# Tuning a nanobody against an acylneuraminate cytidylyltransferase

Target, an acylneuraminate cytidylyltransferase family protein from Bacteroidota: MKILAVIPARGGSKGIPRKNIKMLGSKPLIAYSIDVALESQLFDDIIVSTEDDEIAAVASEYGAKVPFLRRKELANDTAPTIDVLVDLLQNEMIARESYDAICLLQCTTPFRDLKEVSKAVEQFKNSNADSLVSVRKVPDHFNPHWTFERNIQGNLKIATGDKHLITRRQELPEAFYRDGSVYLTKVSVILEQKSLFGQSIAYVENKFELEVNLDTMKDWKVAENMLVQ

Starting nanobody: QVQLAESGGGLVQPGGSLRLSCSASGGTSLIRVMGWYRQAPGKQRELVASIQSSDSGTTNYADSVKGRFTISRDNVEKRVYLEMNNLKPEDTAVYYCNAARGYRNYWGQGTQVTVSS

Folding the sequences together gives this model.
Amino acid sequence: MKILAVIPARGGSKGIPRKNIKMLGSKPLIAYSIDVALESQLFDDIIVSTEDDEIAAVASEYGAKVPFLRRKELANDTAPTIDVLVDLLQNEMIARESYDAICLLQCTTPFRDLKEVSKAVEQFKNSNADSLVSVRKVPDHFNPHWTFERNIQGNLKIATGDKHLITRRQELPEAFYRDGSVYLTKVSVILEQKSLFGQSIAYVENKFELEVNLDTMKDWKVAENMLVQ
Amino acid sequence: QVQLAESGGGLVQPGGSLRLSCSASGGTSLIRVMGWYRQAPGKQRELVASIQSSDSGTTNYADSVKGRFTISRDNVEKRVYLEMNNLKPEDTAVYYCNAARGYRNYWGQGTQVTVSS
């Protein structure tokens, strides 16, 4: 199976200016995703998708490829990730390589355990699913069967749409949330279904104790503290 | 496991110079960045300088040391050096060698640098 690692990194981040190349400890944020991809030796190539020349230069310095820049219309706040991936895969330089799957490695999830990434790739190959996502267990108090959504009348409804709550903890189905660490998707699913997930979604439960998603400067300071401990 | 050993600290007068050295051993093949941090009493540990192991050898410096400190490395022997010139009293701290492998950071035990008359 021929797998392309893709690291999306636009220049116009709002919460943290220039987030993807901002120094986190001794190296820029983007380098964390590049380094794990290189160290894993699981990917046939590693591409950063960016519209920004400075980000492209940094990515290349850390060993990723930037064979072309992302179109600027796909680098705004409203451009869905799926559109970025479709455009990337339709580029002649990428299409001719005939990749079977994409591994999406977001910059905002910099702390990945190499063993967990390897397990995700192996599970994806063995499952023959359309996609794989890394997940973590939802704690019982936040299980969808024990949460509510606001309806249009301003009252609550059970989040799952069921008529009755499950009342006993031991009856709760296991629930999972995406932790942002790893997405694996067949190229055919991306191009034909315009979907990162498709119909069948395999998973790996991420056991790595360091979980961070960098949206705010508060998140950034938490990540910095993890690095110096 | 990566292990780091620092040397070269000491007492120096303002305007003086020191050269710190650090060697890395044990599982060093995947270290992509080495550098120096420092920690003054009552303050958090801060980056002083870093250098990549790549062919480019890209360096980063804290603003407070730019033009005065120079980081360099010997990739064959996995050593990193910090040349500290025109030292000031505010440079007084424990200096720690650092190696980064992915998200993991490895630290030496530290060497004291004191700048005082």
């Amino acid at each position: 199976m021929k797998i392309l690692a893709v690291i999306p990194a636009r220049g116009g981040s709002k919460g943290i200016p220039r987030k993807n190349i901002k120094m986190l400890g001794s190296k820029p944020l983007i380098a964390y995703s590049i380094d794990v991809a290189l160290e894993s030796q699981l990917f046939d190539d590693i591409i950063v998708s960016t519209e920004d020349d400075e980000i492209a230069a940094v990515a290349s310095e850390y060993g990723a490829k930037v064979p072309f820049l992302r179109r600027k219309e796909l680098a705004n706040d409203t451009a869905p990730t799926i559109d970025v991936l479709v455009d990337l895969l339709q580029n002649e330089m990428i299409a001719r390589e005939s990749y079977d799957a994409i591994c999406l490695l977001q910059c905002t999830t910099p702390f990945r355990d190499l063993k967990e990434v390897s397990k995700a790739v192996e599970q994806f190959k063995n499952s023959n699913a359309d996609s794989l996502v890394s997940v973590r267990k939802v704690p019982d108090h936040f299980n969808p069967h024990w949460t509510f959504e606001r309806n249009i009348q301003g009252n609550l409804k059970i989040a799952t749409g069921d008529k009755h709550l499950i009342t006993r903890r031991q009856e709760l189905p296991e629930a999972f949330y995406r932790d942002g660490s790893v997405y694996l998707t067949k190229v055919s699913v991306i191009l034909e279904q315009k979907s990162l997930f498709g119909q069948s979604i395999a998973y790996v439960e991420n056991k790595f104790e360091l979980e961070v998603n960098l949206d705010t400067m508060k998140d950034w300071k938490v990540a910095e503290n993890m690095l110096v401990q | 496991q990566v292990q780091l050993a620092e040397s070269g600290g000491g007492l120096v007068q303002p305007g003086g110079s020191l050269r710190l050295s650090c060697s890395a051993s044990g599982g060093t093949s995947l270290i992509r960045v080495m550098g120096w941090y420092r920690q003054a009493p009552g303050k958090q540990r801060e980056l002083v300088a870093s250098i990549q192991s790549s062919d480019s050898g890209t360096t980063n410096y804290a603003d407070s040391v730019k033009g005065r400190f120079t980081i360099s490395r010997d990739n064959v022997e996995k050593r990193v050096y910090l040349e500290m010139n025109n030292l000031k009293p505010e440079d007084t701290a424990v200096y720690y060698c650092n190696a980064a492998r992915g998200y993991r950071n490895y630290w030496g035990q530290g060497t004291q640098v004191t700048v005082s008359s």

The site on the target combined helix residues, including Asp35, Glu39, Glu61, Tyr62 and Val228, with loop residues such as Met23, Ser26, Lys27 and Phe111. All structures were computed, and every effect came from comparing predicted interfaces rather than from measurement.

Nanobody numbering is sequential, with no antibody scheme applied. Each candidate carried one binder mutation and was compared with the template, the best design up to that point.

## CDR1 beside the target's Glu39

The L30G candidate was expected to be a much stronger binder and became the template. Leu30 had rested against the target's Glu39, which glycine only grazed, and the binder's Gln52 lost its hydrogen bond to the target's Tyr62. Lost contacts could not explain the gain. Perhaps a greasy side chain suited the acidic neighbour poorly, or glycine let the loop relax.

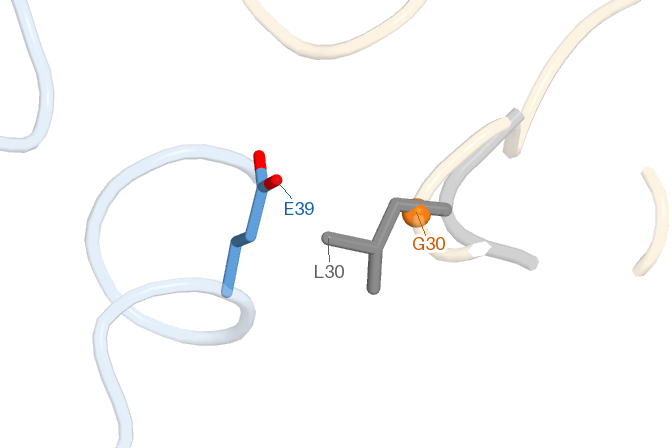
L30G beside the target's Glu39, with the old side chain gray, the new one orange and target residues blue. Here and below, any dashes link polar atoms that lie close in one sampled model; some don't hold up in repeat predictions, and the text doesn't count them.

## CDR2 facing the target's Glu61, Tyr62 and Ser26

T58P left the predicted binding about the same, and the template stayed. Thr58 had only brushed the target's Glu61 and Tyr62, whereas proline packed against both. The binder's framework Tyr37 meanwhile lost contact with the target's Gly25, possibly offsetting any benefit.

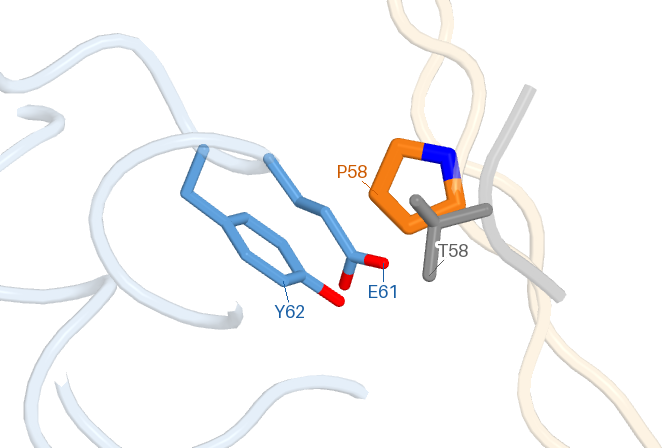
T58P with the target's Glu61 and Tyr62.

With T58I, a much weaker binder was expected. Isoleucine also packed against Glu61 and Tyr62, and the binder's Gln52 regained its hydrogen bond to Tyr62, but the binder's Val33 came away from the target's Lys27. In both position 58 candidates, closer packing came with a loss on the target's Gly25–Lys27 loop, suggesting that the nanobody had shifted slightly.

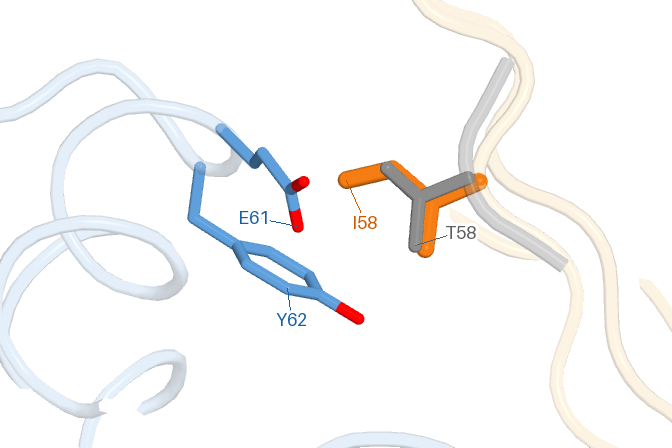
T58I with the target's Glu61 and Tyr62.

S50Y was expected to bind far more weakly. Ser50 had nestled against the target's Ser26 and hydrogen-bonded to its backbone. With tyrosine, the complex could not be modelled reliably, probably because the ring had no room in so close a fit.

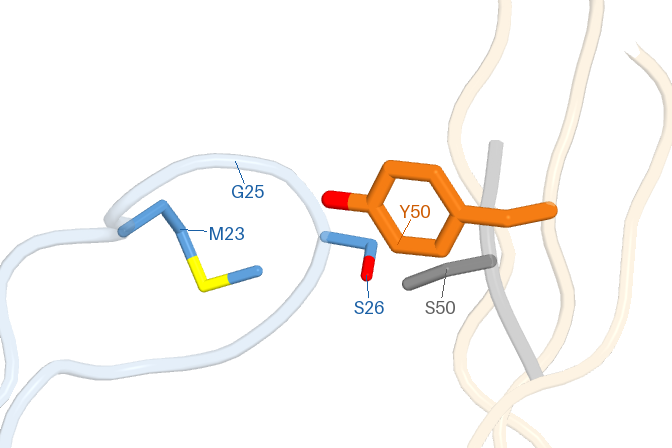
S50Y with the target's Met23, Gly25 and Ser26.

S54G gave an expected stronger binder and joined L30G in the template. Ser54 had scarcely reached the target's Glu61, and glycine made no consistent contact. The benefit was presumably indirect, since glycine can adopt backbone angles that ease a tight turn.

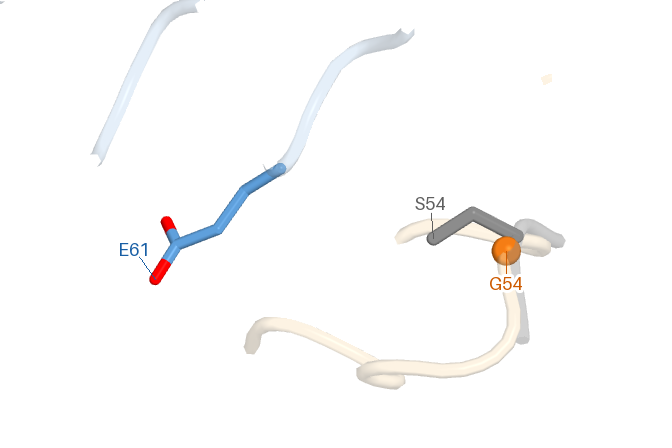
S54G near the target's Glu61.

For S56T, predicted binding was essentially unchanged, so serine remained. Threonine kept serine's packing against the target's Glu61 and added a hydrogen bond to its backbone. An extra bond can bring little when it merely replaces one made to water.

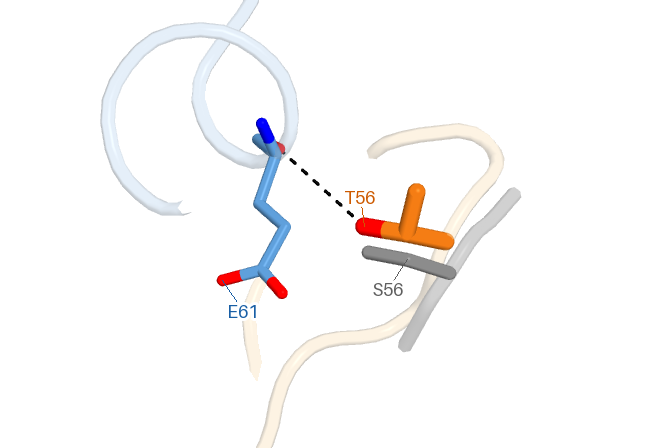
S56T against the target's Glu61.

The S50L candidate was expected to be a much weaker binder. Leucine lacked the hydroxyl with which serine had bonded to the backbone of the target's Ser26, and no dependable binding orientation emerged. Both replacements at position 50 were bulkier than serine, which pointed to limited space, although the lost bond may also have mattered.

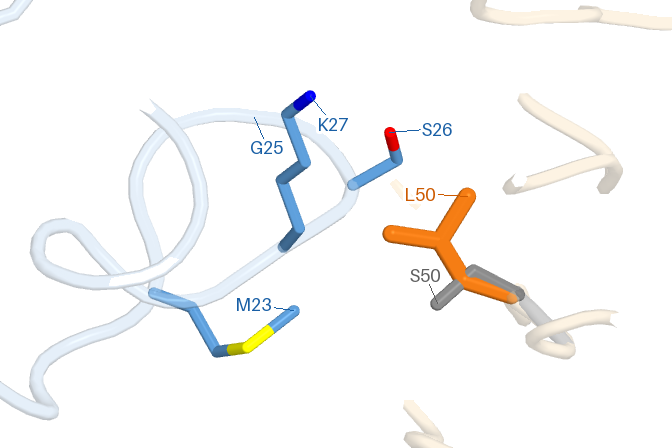
S50L, laid onto the earlier design's pose, with the target's Met23, Gly25, Ser26 and Lys27.

## CDR1 and CDR2 along the target's loop and acidic residues

V33I added just one carbon, and a much weaker binder was expected. Like valine, isoleucine lay against the target's Ser26 and Lys27, but the binder's Arg101 no longer packed on the target's Glu39. The extra bulk may have nudged the nanobody enough to disturb CDR3.

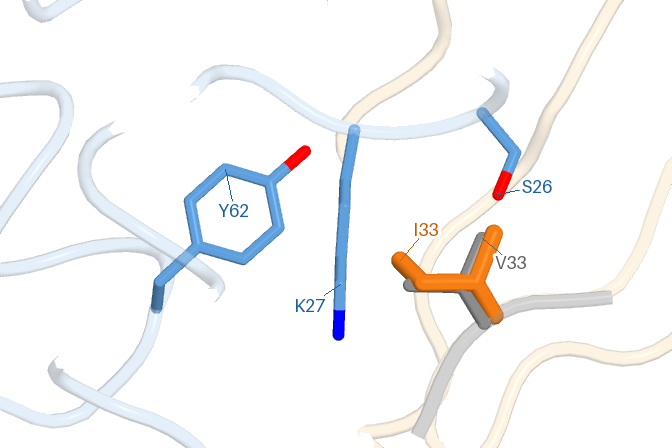
V33I with the target's Ser26, Lys27 and Tyr62.

S56R was expected to be a weaker binder. Arginine packed against the target's Glu61 as serine had, but formed no salt bridge despite the opposite charges. The binder's Arg32 also stopped packing against the target's Asp35. The long, charged side chain apparently earned nothing to repay the cost of holding it in place.

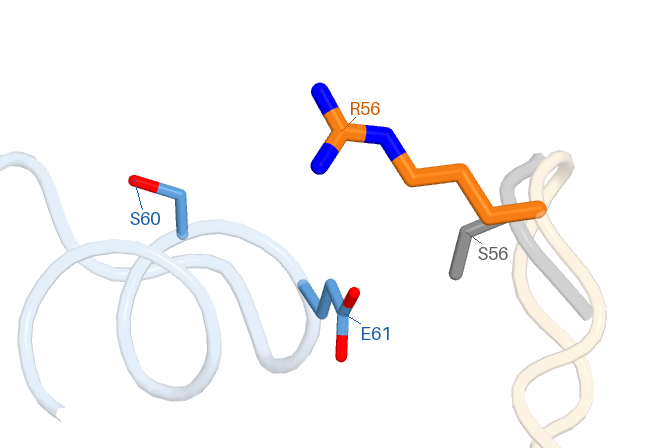
S56R with the target's Ser60 and Glu61.

R32Y produced an expected binder far weaker than the template. Arg32 had packed against the target's Asp35, formed a salt bridge with it and hydrogen-bonded to the backbone of the target's Tyr62. Tyrosine kept only the packing, suggesting that arginine's charge and hydrogen bonding were what counted.

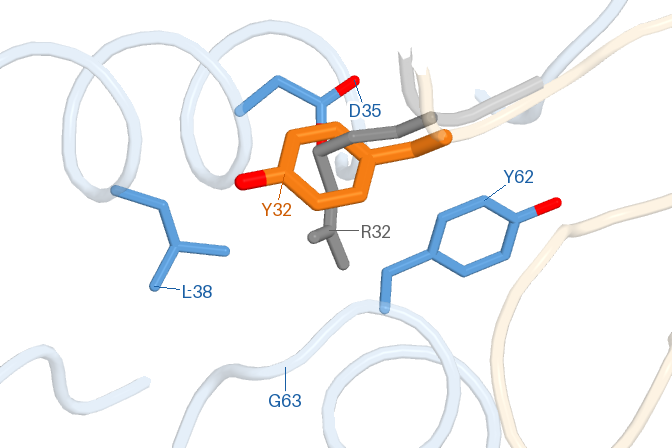
R32Y with the target's Asp35, Leu38, Tyr62 and Gly63.

Weaker binding was also predicted for S56G. Removing the serine side chain ended steady contact with the target's Glu61. Unlike at position 54, glycine here gave up real packing, which may explain the different result.

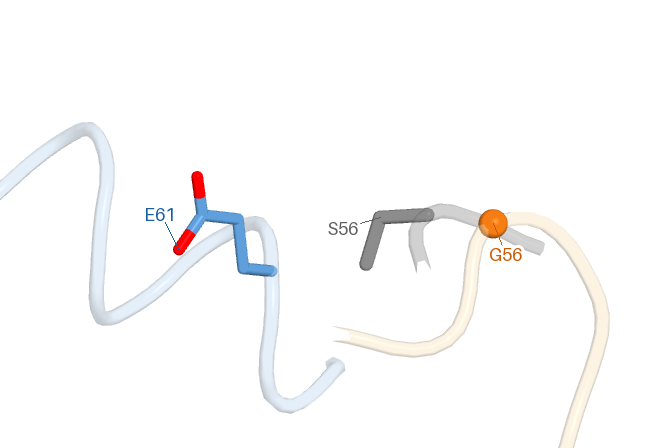
S56G near the target's Glu61.

The Q52L candidate was expected to be a stronger binder, and the mutation entered the template alongside L30G and S54G. Gln52 had leaned on the target's Tyr62 and, in the preceding template, hydrogen-bonded to the backbone of Glu61. Leucine kept only the Tyr62 contact, and the binder's Arg32 lost its packing on the target's Asp35 while retaining the salt bridge. A nonpolar partner for the aromatic ring plausibly outweighed both losses.

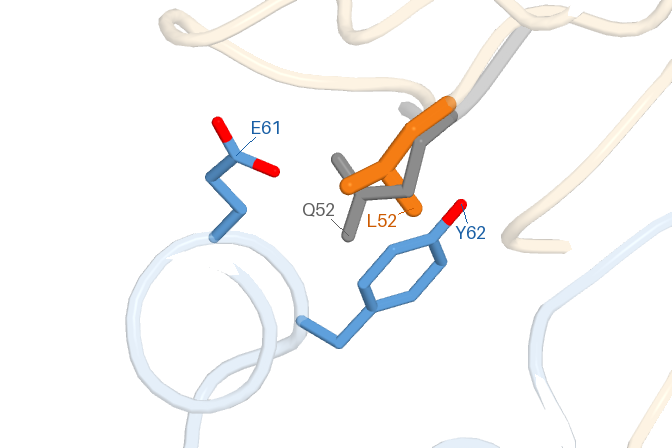
Q52L with the target's Glu61 and Tyr62.

## CDR3 at the target's Lys27, and the CDR2 edge

G102V was expected to bind more weakly. Valine preserved glycine's backbone hydrogen bond to the target's Lys27 and added packing against Asp35, Val36 and Glu39. However, the binder's Thr58 lost its hydrogen bond to the target's Glu61. The branched side chain may have acted as a wedge, or shielded the acidic groups from water.

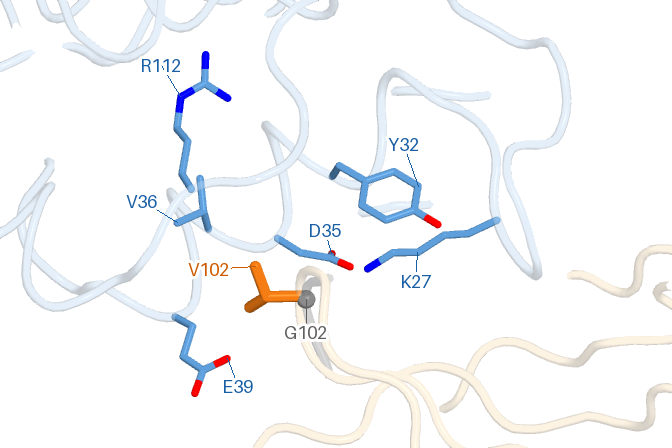
G102V with the target's Lys27, Tyr32, Asp35, Val36, Glu39 and Arg112.

S56Y made no appreciable difference to predicted binding and was not kept. In this template Ser56 only skimmed the target's Glu61, while tyrosine lay against both Ser60 and Glu61. Position 56 evidently had room for a ring but offered no reward for it.

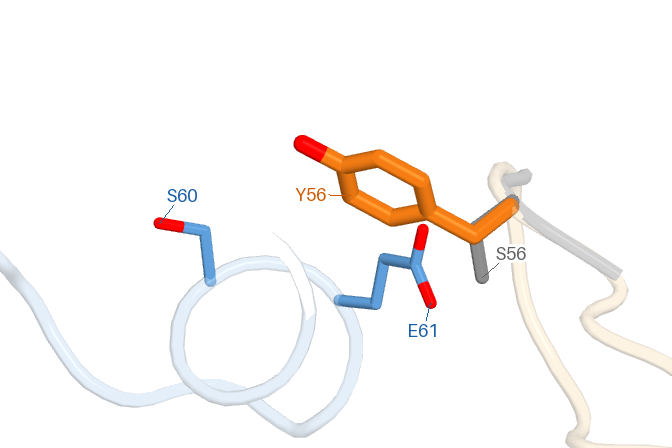
S56Y with the target's Ser60 and Glu61.

## The whole interface

The best design combined L30G, Q52L and S54G. It had a confidently modelled interface and was expected to be a much stronger binder than the starting nanobody.

Final sequence: QVQLAESGGGLVQPGGSLRLSCSASGGTSGIRVMGWYRQAPGKQRELVASILSGDSGTTNYADSVKGRFTISRDNVEKRVYLEMNNLKPEDTAVYYCNAARGYRNYWGQGTQVTVSS

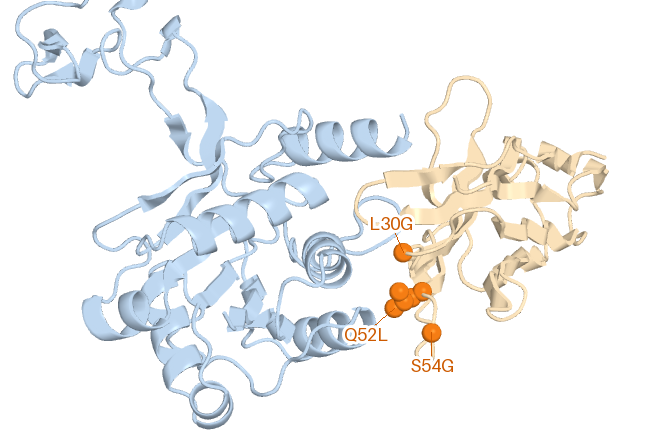
The final complex, with the target pale blue, the binder pale orange and side chains that differ from the start as orange spheres.

The predictions favored a close fit to the target's Ser26–Lys27 loop, with the binder's small, hydrogen-bonding Ser50, compact Val33 and side-chain-free Gly102. They favored arginine at binder position 32 for the target's Asp35, nonpolar leucine at 52 for Tyr62, and glycine at 30 and 54. Position 56 tolerated serine, threonine or tyrosine, and 58 threonine or proline.

Other modelled contacts were never tested by mutation. The binder's Arg101 formed a salt bridge with the target's Glu39, and its Tyr103 packed among the target's Tyr32, Phe111, Arg112, Phe208 and Leu210. Framework residues Tyr37 and Leu47 met the target's Ser26, and Trp107 met Val228.

The changes to avoid were added bulk at binder positions 33, 50 and 102, loss of the charge at 32, isoleucine at 58, and arginine or glycine at 56. Overall, the predictions favored keeping the close fit and charge pairing over simply adding contacts.